The surface that this nanobody covered on its target, a zinc finger ZPR1-type domain-containing protein from Methanonatronarchaeia, consisted of an exposed strand edge, the face of a neighboring helix and the loops around them. All structures and binding effects described here were predicted by computation; none was measured in a laboratory.

Target sequence: MSSEKKGENTVTEEIVVSSREDLFIEVDRPAEGVLKVPELGVEITPGPAESEPLSDIMDLLTRIEGVLTSYVGESKRKKELLQKISQIKSGKKTITVVIEKPQE

Starting nanobody: QVQLQESGGGLVQAGGSLRLSCAASGSISSFDALGWYRQAPGKQRELVAVIVSGFLIRADSVKGRFTISRDNAKNTVYLQMDSLRPEDTAVYYCNARNYDDDDNNYWGQGTQVTVSS

In silico complex, binder last:
Amino acid sequence: MSSEKKGENTVTEEIVVSSREDLFIEVDRPAEGVLKVPELGVEITPGPAESEPLSDIMDLLTRIEGVLTSYVGESKRKKELLQKISQIKSGKKTITVVIEKPQE
Amino acid sequence: QVQLQESGGGLVQAGGSLRLSCAASGSISSFDALGWYRQAPGKQRELVAVIVSGFLIRADSVKGRFTISRDNAKNTVYLQMDSLRPEDTAVYYCNARNYDDDDNNYWGQGTQVTVSS
Repeated sequence: MSSEKKGENTVTEEIVVSSREDLFIEVDRPAEGVLKVPELGVEITPGPAESEPLSDIMDLLTRIEGVLTSYVGESKRKKELLQKISQIKSGKKTITVVIEKPQE
Repeated sequence: QVQLQESGGGLVQAGGSLRLSCAASGSISSFDALGWYRQAPGKQRELVAVIVSGFLIRADSVKGRFTISRDNAKNTVYLQMDSLRPEDTAVYYCNARNYDDDDNNYWGQGTQVTVSS
């Protein structure tokens, strides 16, 4: 399904993650624009010029887990997100990863 | 030691907007994580939004309505709150964490936001 619309300055790509095999789908951190994981309430912007690259969905989820455990205060939201990530890694929950890039 | 001071809270009608500011007494560019939390009466402190190395994590309830940002030159972190609802009523706290010390976890004293219906 084409998601391109009147967005003359953005292009959107969606990756559906519905099984454990989908965890190996390659994904890169965009140099411009944003990577979103709406189900987790997470957005990843272009970082400093030397930000670590991503390799695949598993790497993305593991990085999000690391941020949650190391830098986010204890809260109901943190516990919910960690549980959702566990469900995704076991194939029990479907999510969509959205990549929005400026048109070039 | 860094001190954080929140401002910009107040009384606003539902559907309105507020912009919270968190001024730091030192450079915020050295902090690994910057965030906003809130605590409603009788409830535990909860995540609103946090940014770490380009990762932004938000509560589901504020998605699309609240935006965290920073101005390193002014050593200030912001929370833009749009489409406010009565359930957003809380004391809002700024938080900053430093890479070099696991105990460097600074909190402001909070600013009250009250949203009337």

Residues are numbered sequentially along each chain, not by an antibody scheme. At the start, the binder's CDR2 ran alongside the target's Gly41 to Thr45, pairing backbone to backbone and reaching toward the helix that carries Val67, Leu68 and Tyr71. CDR1 and CDR3 gathered around Tyr71, while framework residues met the target near Arg77. Each variant was made from the best design so far and compared with it.

The first edit was L56F in CDR2, where the binder's Leu56 shared a backbone hydrogen bond with the target's Glu43 and rested against that residue. The variant was predicted to reduce affinity sharply. It had no reliable pose, so its contacts could not be read, but a rigid aromatic ring may have been hard to accommodate over the paired strands.

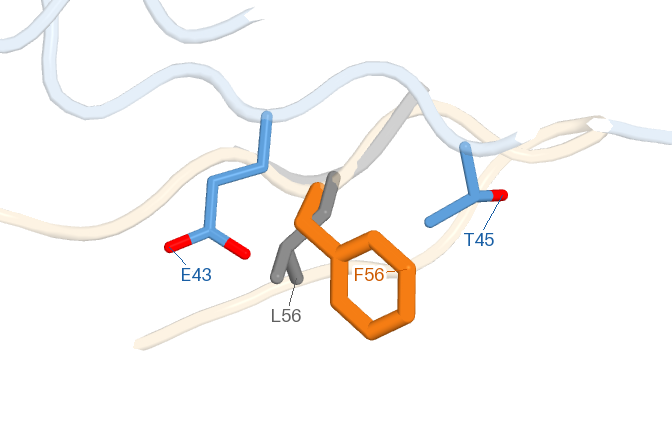
L56F beside the target's Glu43 and Thr45, with the old side chain in gray, the new one in orange and target residues in blue. These views use one predicted model apiece and draw its polar contacts as dashes; some don't hold up in repeat predictions, and the text doesn't count them.

G54A/I57F changed the binder's Gly54, whose backbone hydrogen-bonded to the target's Thr45, and Ile57, which lay against the target's Val42 and Leu68. Modelling suggested much poorer binding. No dependable pose emerged. Phenylalanine may have crowded the space between strand and helix, though the effects of the two edits could not be separated.

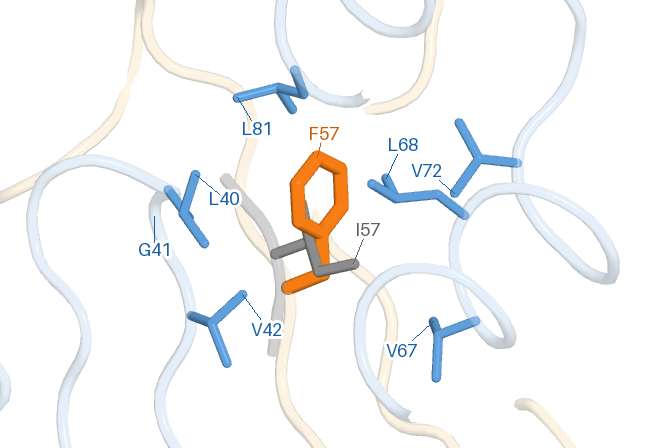
I57F with target residues including Val42, Val67 and Leu68.

I57F/R58Y paired the same replacement of Ile57 with an edit at the binder's Arg58, which formed a salt bridge to the target's Glu43 and used its backbone to bond with Gly41 and Arg77. Under these edits, predicted binding was far worse. The pose was again uncertain. The shared I57F was a natural suspect, although neither variant tested it alone.

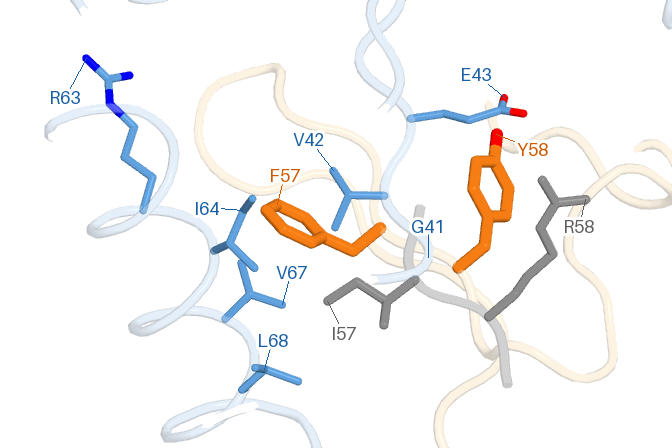
I57F/R58Y with target residues including Gly41, Val42, Glu43 and Leu68.

V52E replaced the binder's Val52, which sat against Val67 and Tyr71 on the target helix. For this variant, computed binding was much lower. The binder could not be placed with confidence. A carboxylate pressed against these largely nonpolar side chains would probably give up its water without finding a compensating charge.

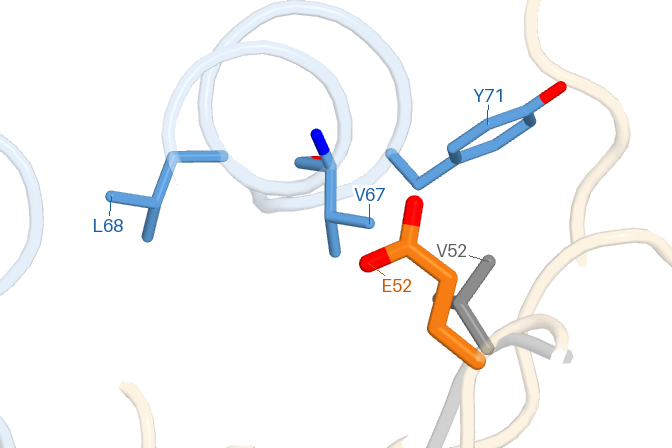
V52E, laid onto the earlier design's pose, near the target's Val67, Leu68 and Tyr71.

G54Y/F55Y altered the binder's Gly54, with its backbone bonds to the target's Thr45, and Phe55, which touched the target's Ile44, Arg63, Ile64 and Val67. In this variant, predicted recognition of the target was better, and it became the best design so far. Tyr54 kept the bonds to Thr45 and added contact with the target's Arg29, Ile44 and Gly47, while Tyr55 stayed on Ile44 and Val67. Elsewhere, the binder's Ser53 lost its bond to Arg29, and its Leu47 and Arg97 loosened from the target's Val72 and Tyr71, respectively. The surface newly covered by Tyr54 may have outweighed those losses, but neither edit was isolated.

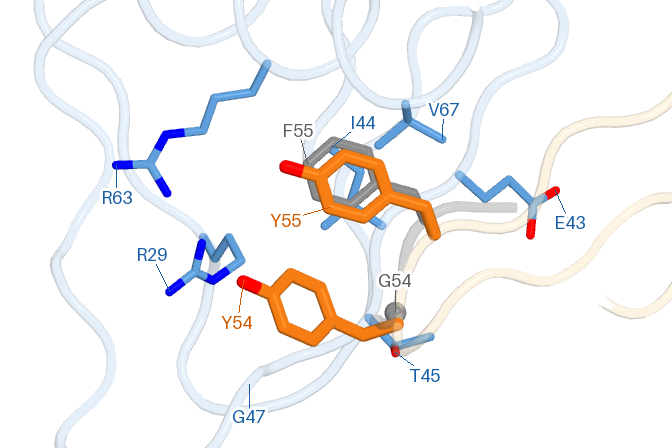
G54Y/F55Y with target residues including Arg29, Ile44, Thr45 and Val67.

R97W/D100W edited CDR3, where the binder's Arg97 now only grazed the target's Tyr71, Val72 and Gly73, and Asp100 brushed the target's Ser70. From the prediction, it seemed that this variant bound less strongly than the best design so far. Trp97 settled against Tyr71, but Trp100 found no lasting partner, and the binder's Tyr99 lost contact with Ser70. Two bulky rings may have disturbed the loop for little return.

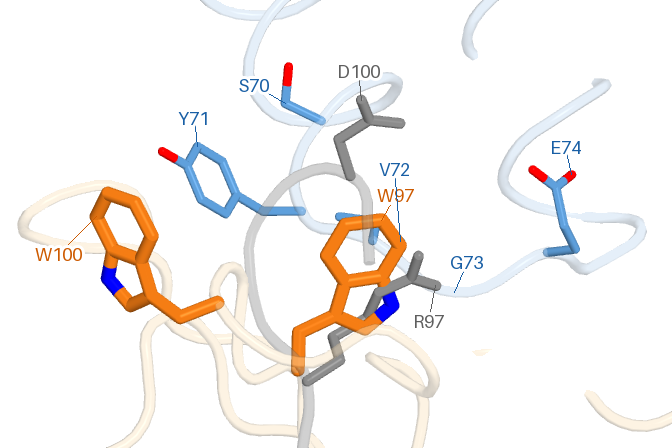
R97W/D100W beside the target's Ser70 to Glu74.

Y55L/A59K replaced the binder's Tyr55, which lay on the target's Ile44 and Val67, and Ala59, which had only slight contact with the target's Arg77. The pair was predicted to weaken affinity greatly. There was no trustworthy pose to inspect. Removing the ring could have loosened the packing, and lysine could have been repelled by Arg77; either or both may have mattered.

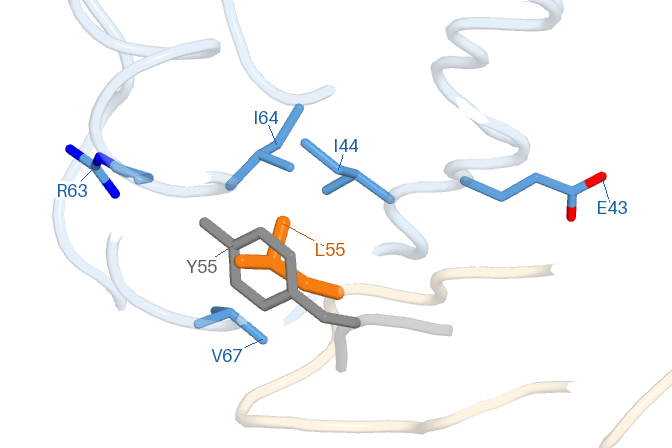
Y55L with target residues including Ile44, Ile64 and Val67.

Y55P changed only the binder's Tyr55, the ring resting on the target's Ile44 and Val67. The calculation suggested far poorer binding. No convincing pose was found. Proline lacks the reach of an aromatic side chain and constrains the backbone, which probably suited a position between two strand-pairing residues poorly.

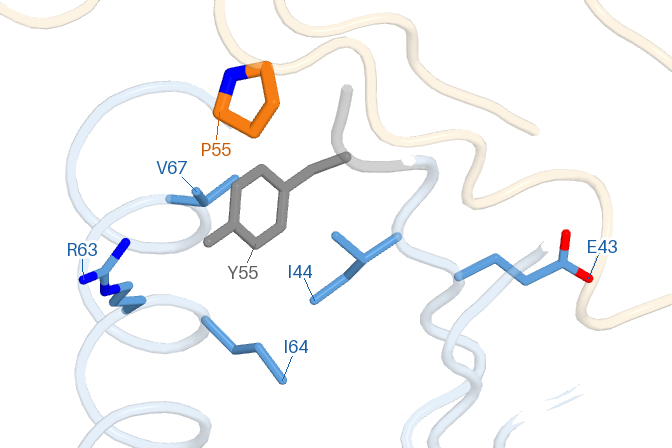
Y55P, laid onto the earlier design's pose, near target residues including Ile44 and Val67.

R58Y/R97L exchanged two binder arginines: Arg58, with its backbone bond to the target's Gly41 and salt bridge to Glu43, and Arg97, at the fringe of the target's Tyr71, Val72 and Gly73. Under these edits, modelled binding was better, and both were carried forward. Tyr58 gave up the salt bridge, kept the Gly41 bond and accepted a backbone hydrogen bond from the target's Arg77. Leu97 nestled against Tyr71, and the binder's Leu56 gained contact with the target's Thr45.

Improved nonpolar packing was a plausible reason, although the credit could not be divided, and Trp97 had also reached Tyr71 in a variant that fared worse. The salt bridge was evidently dispensable here, and the tolerance of Tyr58 added to the suspicion that I57F had caused the trouble in I57F/R58Y.

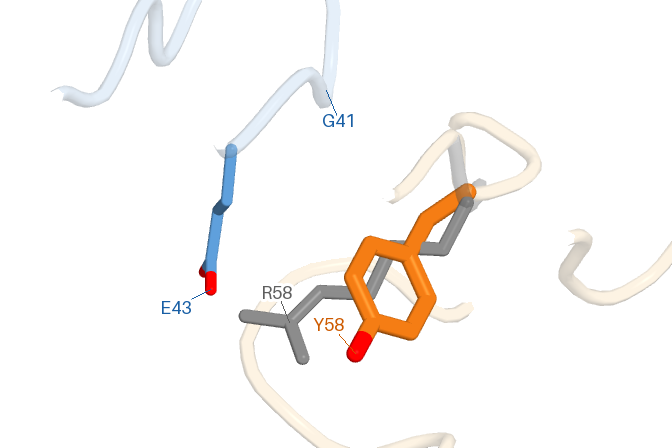
R58Y beside the target's Gly41 and Glu43.

V52L lengthened the binder's Val52, which rested on the target's Val67 and Tyr71. For this edit, predicted binding was far lower. Leu52 touched the same residues, while the binder's Asp60 now lay against the target's Arg77 and close to the like charge of Glu80. These contacts did not readily explain so large a drop. Taken with V52E, the result suggested a site fitted to a small, branched, nonpolar side chain.

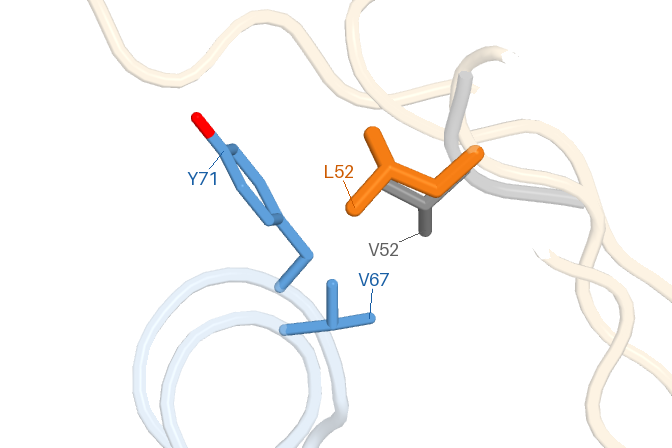
V52L beside the target's Val67 and Tyr71.

I57L/A59W changed the binder's Ile57, seated on the target's Val42 and Leu68, and Ala59, at the edge of the target's Arg77. In this variant, computed recognition of the target was poorer. Leu57 kept Leu68 but lost Val42, while Trp59 lay against Arg77 and the target's Leu81. Leucine may have fitted less well than isoleucine, whose branching suits a strand, or the tryptophan may have been too bulky despite its new contacts.

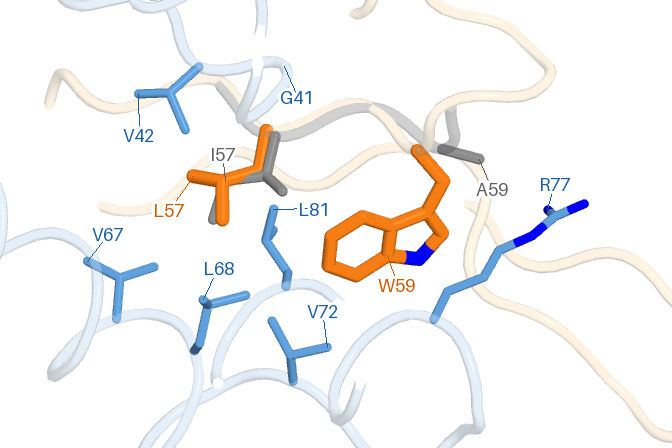
I57L/A59W with target residues including Val42, Leu68, Arg77 and Leu81.

Y55E put an acid in place of the binder's Tyr55, which in the best design so far touched the target's Ile44, Ile64 and Val67. In the model, the variant appeared to bind much less strongly. Glu55 formed salt bridges with the target's Arg29 and Arg63 and still touched Ile44, but it left Ile64 and Val67. The binder's Tyr54 also came away from Arg29, and Leu56 from the target's Thr45. The new charge pairs apparently could not replace a ring covering the nonpolar patch.

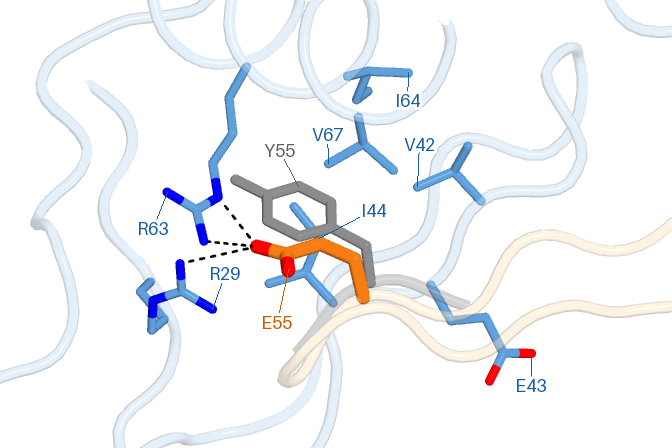
Y55E with target residues including Arg29, Ile44, Arg63 and Val67.

A33L/I57T replaced the binder's Ala33 in CDR1, which touched the target's Tyr71, and Ile57, on the target's Val42 and Leu68. These edits were predicted to lower affinity by a wide margin. The pose was too uncertain to interpret. Leucine might have crowded Tyr71, while threonine would have put a smaller, polar group into a greasy site.

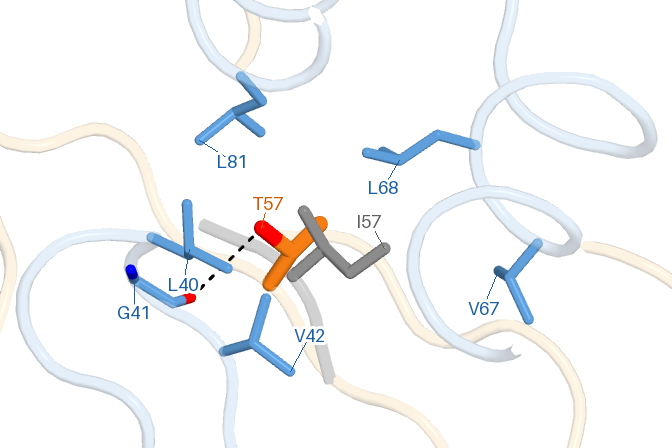
I57T with target residues including Val42, Val67 and Leu68.

L56R altered the binder's Leu56, which bonded to the backbone of the target's Glu43 and by now rested on both Glu43 and Thr45. The prediction pointed to much poorer binding. No reliable pose appeared, despite the opposite charge on Glu43. With phenylalanine also disfavored, this position seemed to prefer the moderate size and aliphatic character of leucine.

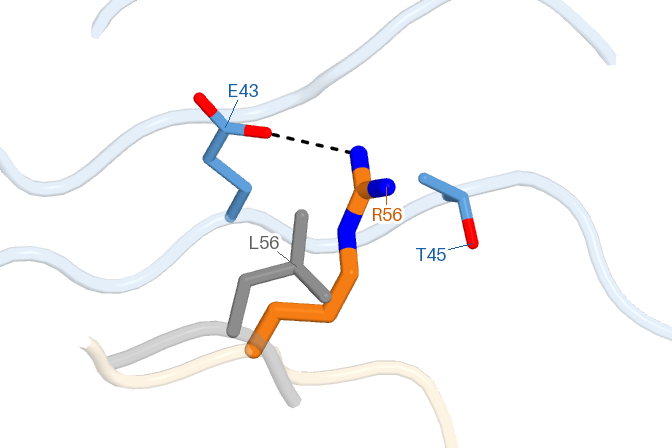
L56R beside the target's Glu43 and Thr45.

Y58E replaced the binder's Tyr58, whose backbone bonded to the target's Gly41 and Arg77. Under this edit, binding was expected to be worse. Both bonds survived, but Glu58 sat near the like charge of the target's Glu43. The binder's Tyr54 lost a hydrogen bond to the target's Thr45, and Leu56 lost contact with it, although the binder's Tyr37 gained contact with the target's Gly73. Repulsion from Glu43 probably unsettled the strand pairing.

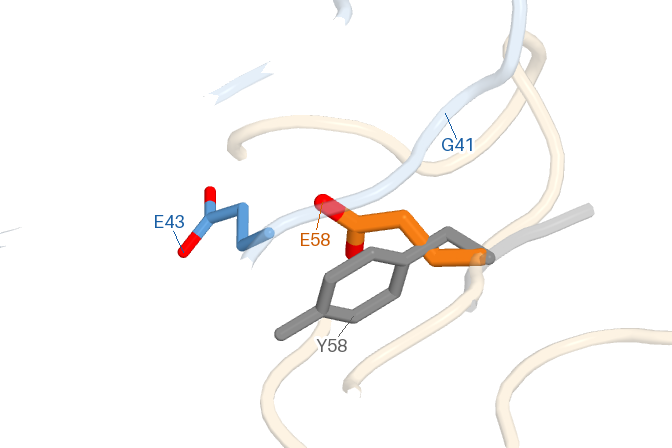
Y58E beside the target's Gly41 and Glu43.

D32S changed the binder's Asp32 in CDR1, which leaned on the target's Tyr71. For this variant, predicted binding was higher, and it became the best design so far. Ser32 touched the same tyrosine, so the contacts alone did not explain the gain. A small neutral side chain may simply have been easier to shield from water than a carboxylate.

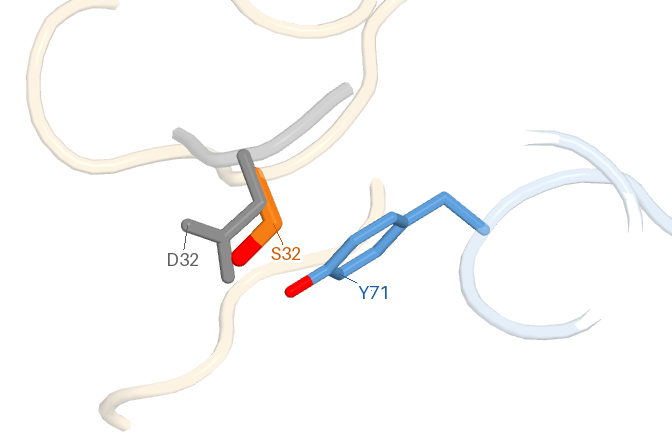
D32S beside the target's Tyr71.

Y55L/Y58L replaced the binder's Tyr55, on the target's Ile44, Ile64 and Val67, and Tyr58, which lay against the target's Glu43 and made backbone bonds to Gly41 and Arg77. In this variant, modelled recognition of the target was far poorer. Leu55 kept the tyrosine's partners and also reached the target's Val42 and Arg63, and the binder's Ala33 was back against the target's Tyr71. Leu58 kept its backbone bonds but no longer rested on Glu43. Touching more residues did not mean a better predicted fit; the flat rings may have matched this surface better, though which loss mattered more was unclear.

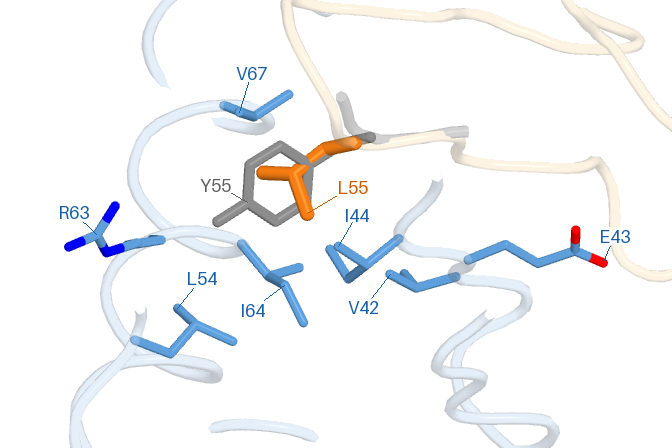
Y55L with target residues including Val42, Ile44, Arg63, Ile64 and Val67.

The best design overall carried D32S/G54Y/F55Y/R58Y/R97L. It was predicted to bind far better than the starting nanobody, and its interface was modelled with confidence.

Final nanobody: QVQLQESGGGLVQAGGSLRLSCAASGSISSFSALGWYRQAPGKQRELVAVIVSYYLIYADSVKGRFTISRDNAKNTVYLQMDSLRPEDTAVYYCNALNYDDDDNNYWGQGTQVTVSS

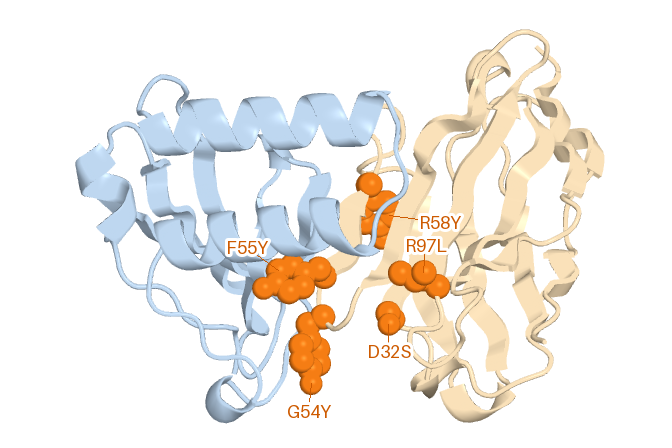
The whole final complex, with the target in pale blue, the binder in pale orange and side chains that differ from the start as orange spheres.

The predictions favored a binder anchored by CDR2, with the backbones of positions 54, 56 and 58 paired to the target's Thr45, Glu43 and Gly41. Along this stretch they favored tyrosine at 54 against the target's Arg29, an aromatic ring at 55 over Ile44, Ile64 and Val67, leucine at 56 across Glu43 and Thr45, isoleucine at 57 against Leu68, and tyrosine at 58 beside Glu43. Around the target's Tyr71, they favored valine at binder position 52, a small neutral serine at 32 and leucine at 97. The preferences at 54, 57 and 97 rested entirely on paired edits and were less certain, as was the advantage of tyrosine over arginine at 58.

The predictions argued against acids at binder positions 52, 55 and 58, proline at 55, leucine at 52, and phenylalanine or arginine at 56. Every variant that put leucine at 55 or replaced Ile57 also fared worse, though always alongside another edit. On this surface, the models favored intact strand pairing and closely fitted, uncharged side chains over extra salt bridges or indiscriminate bulk.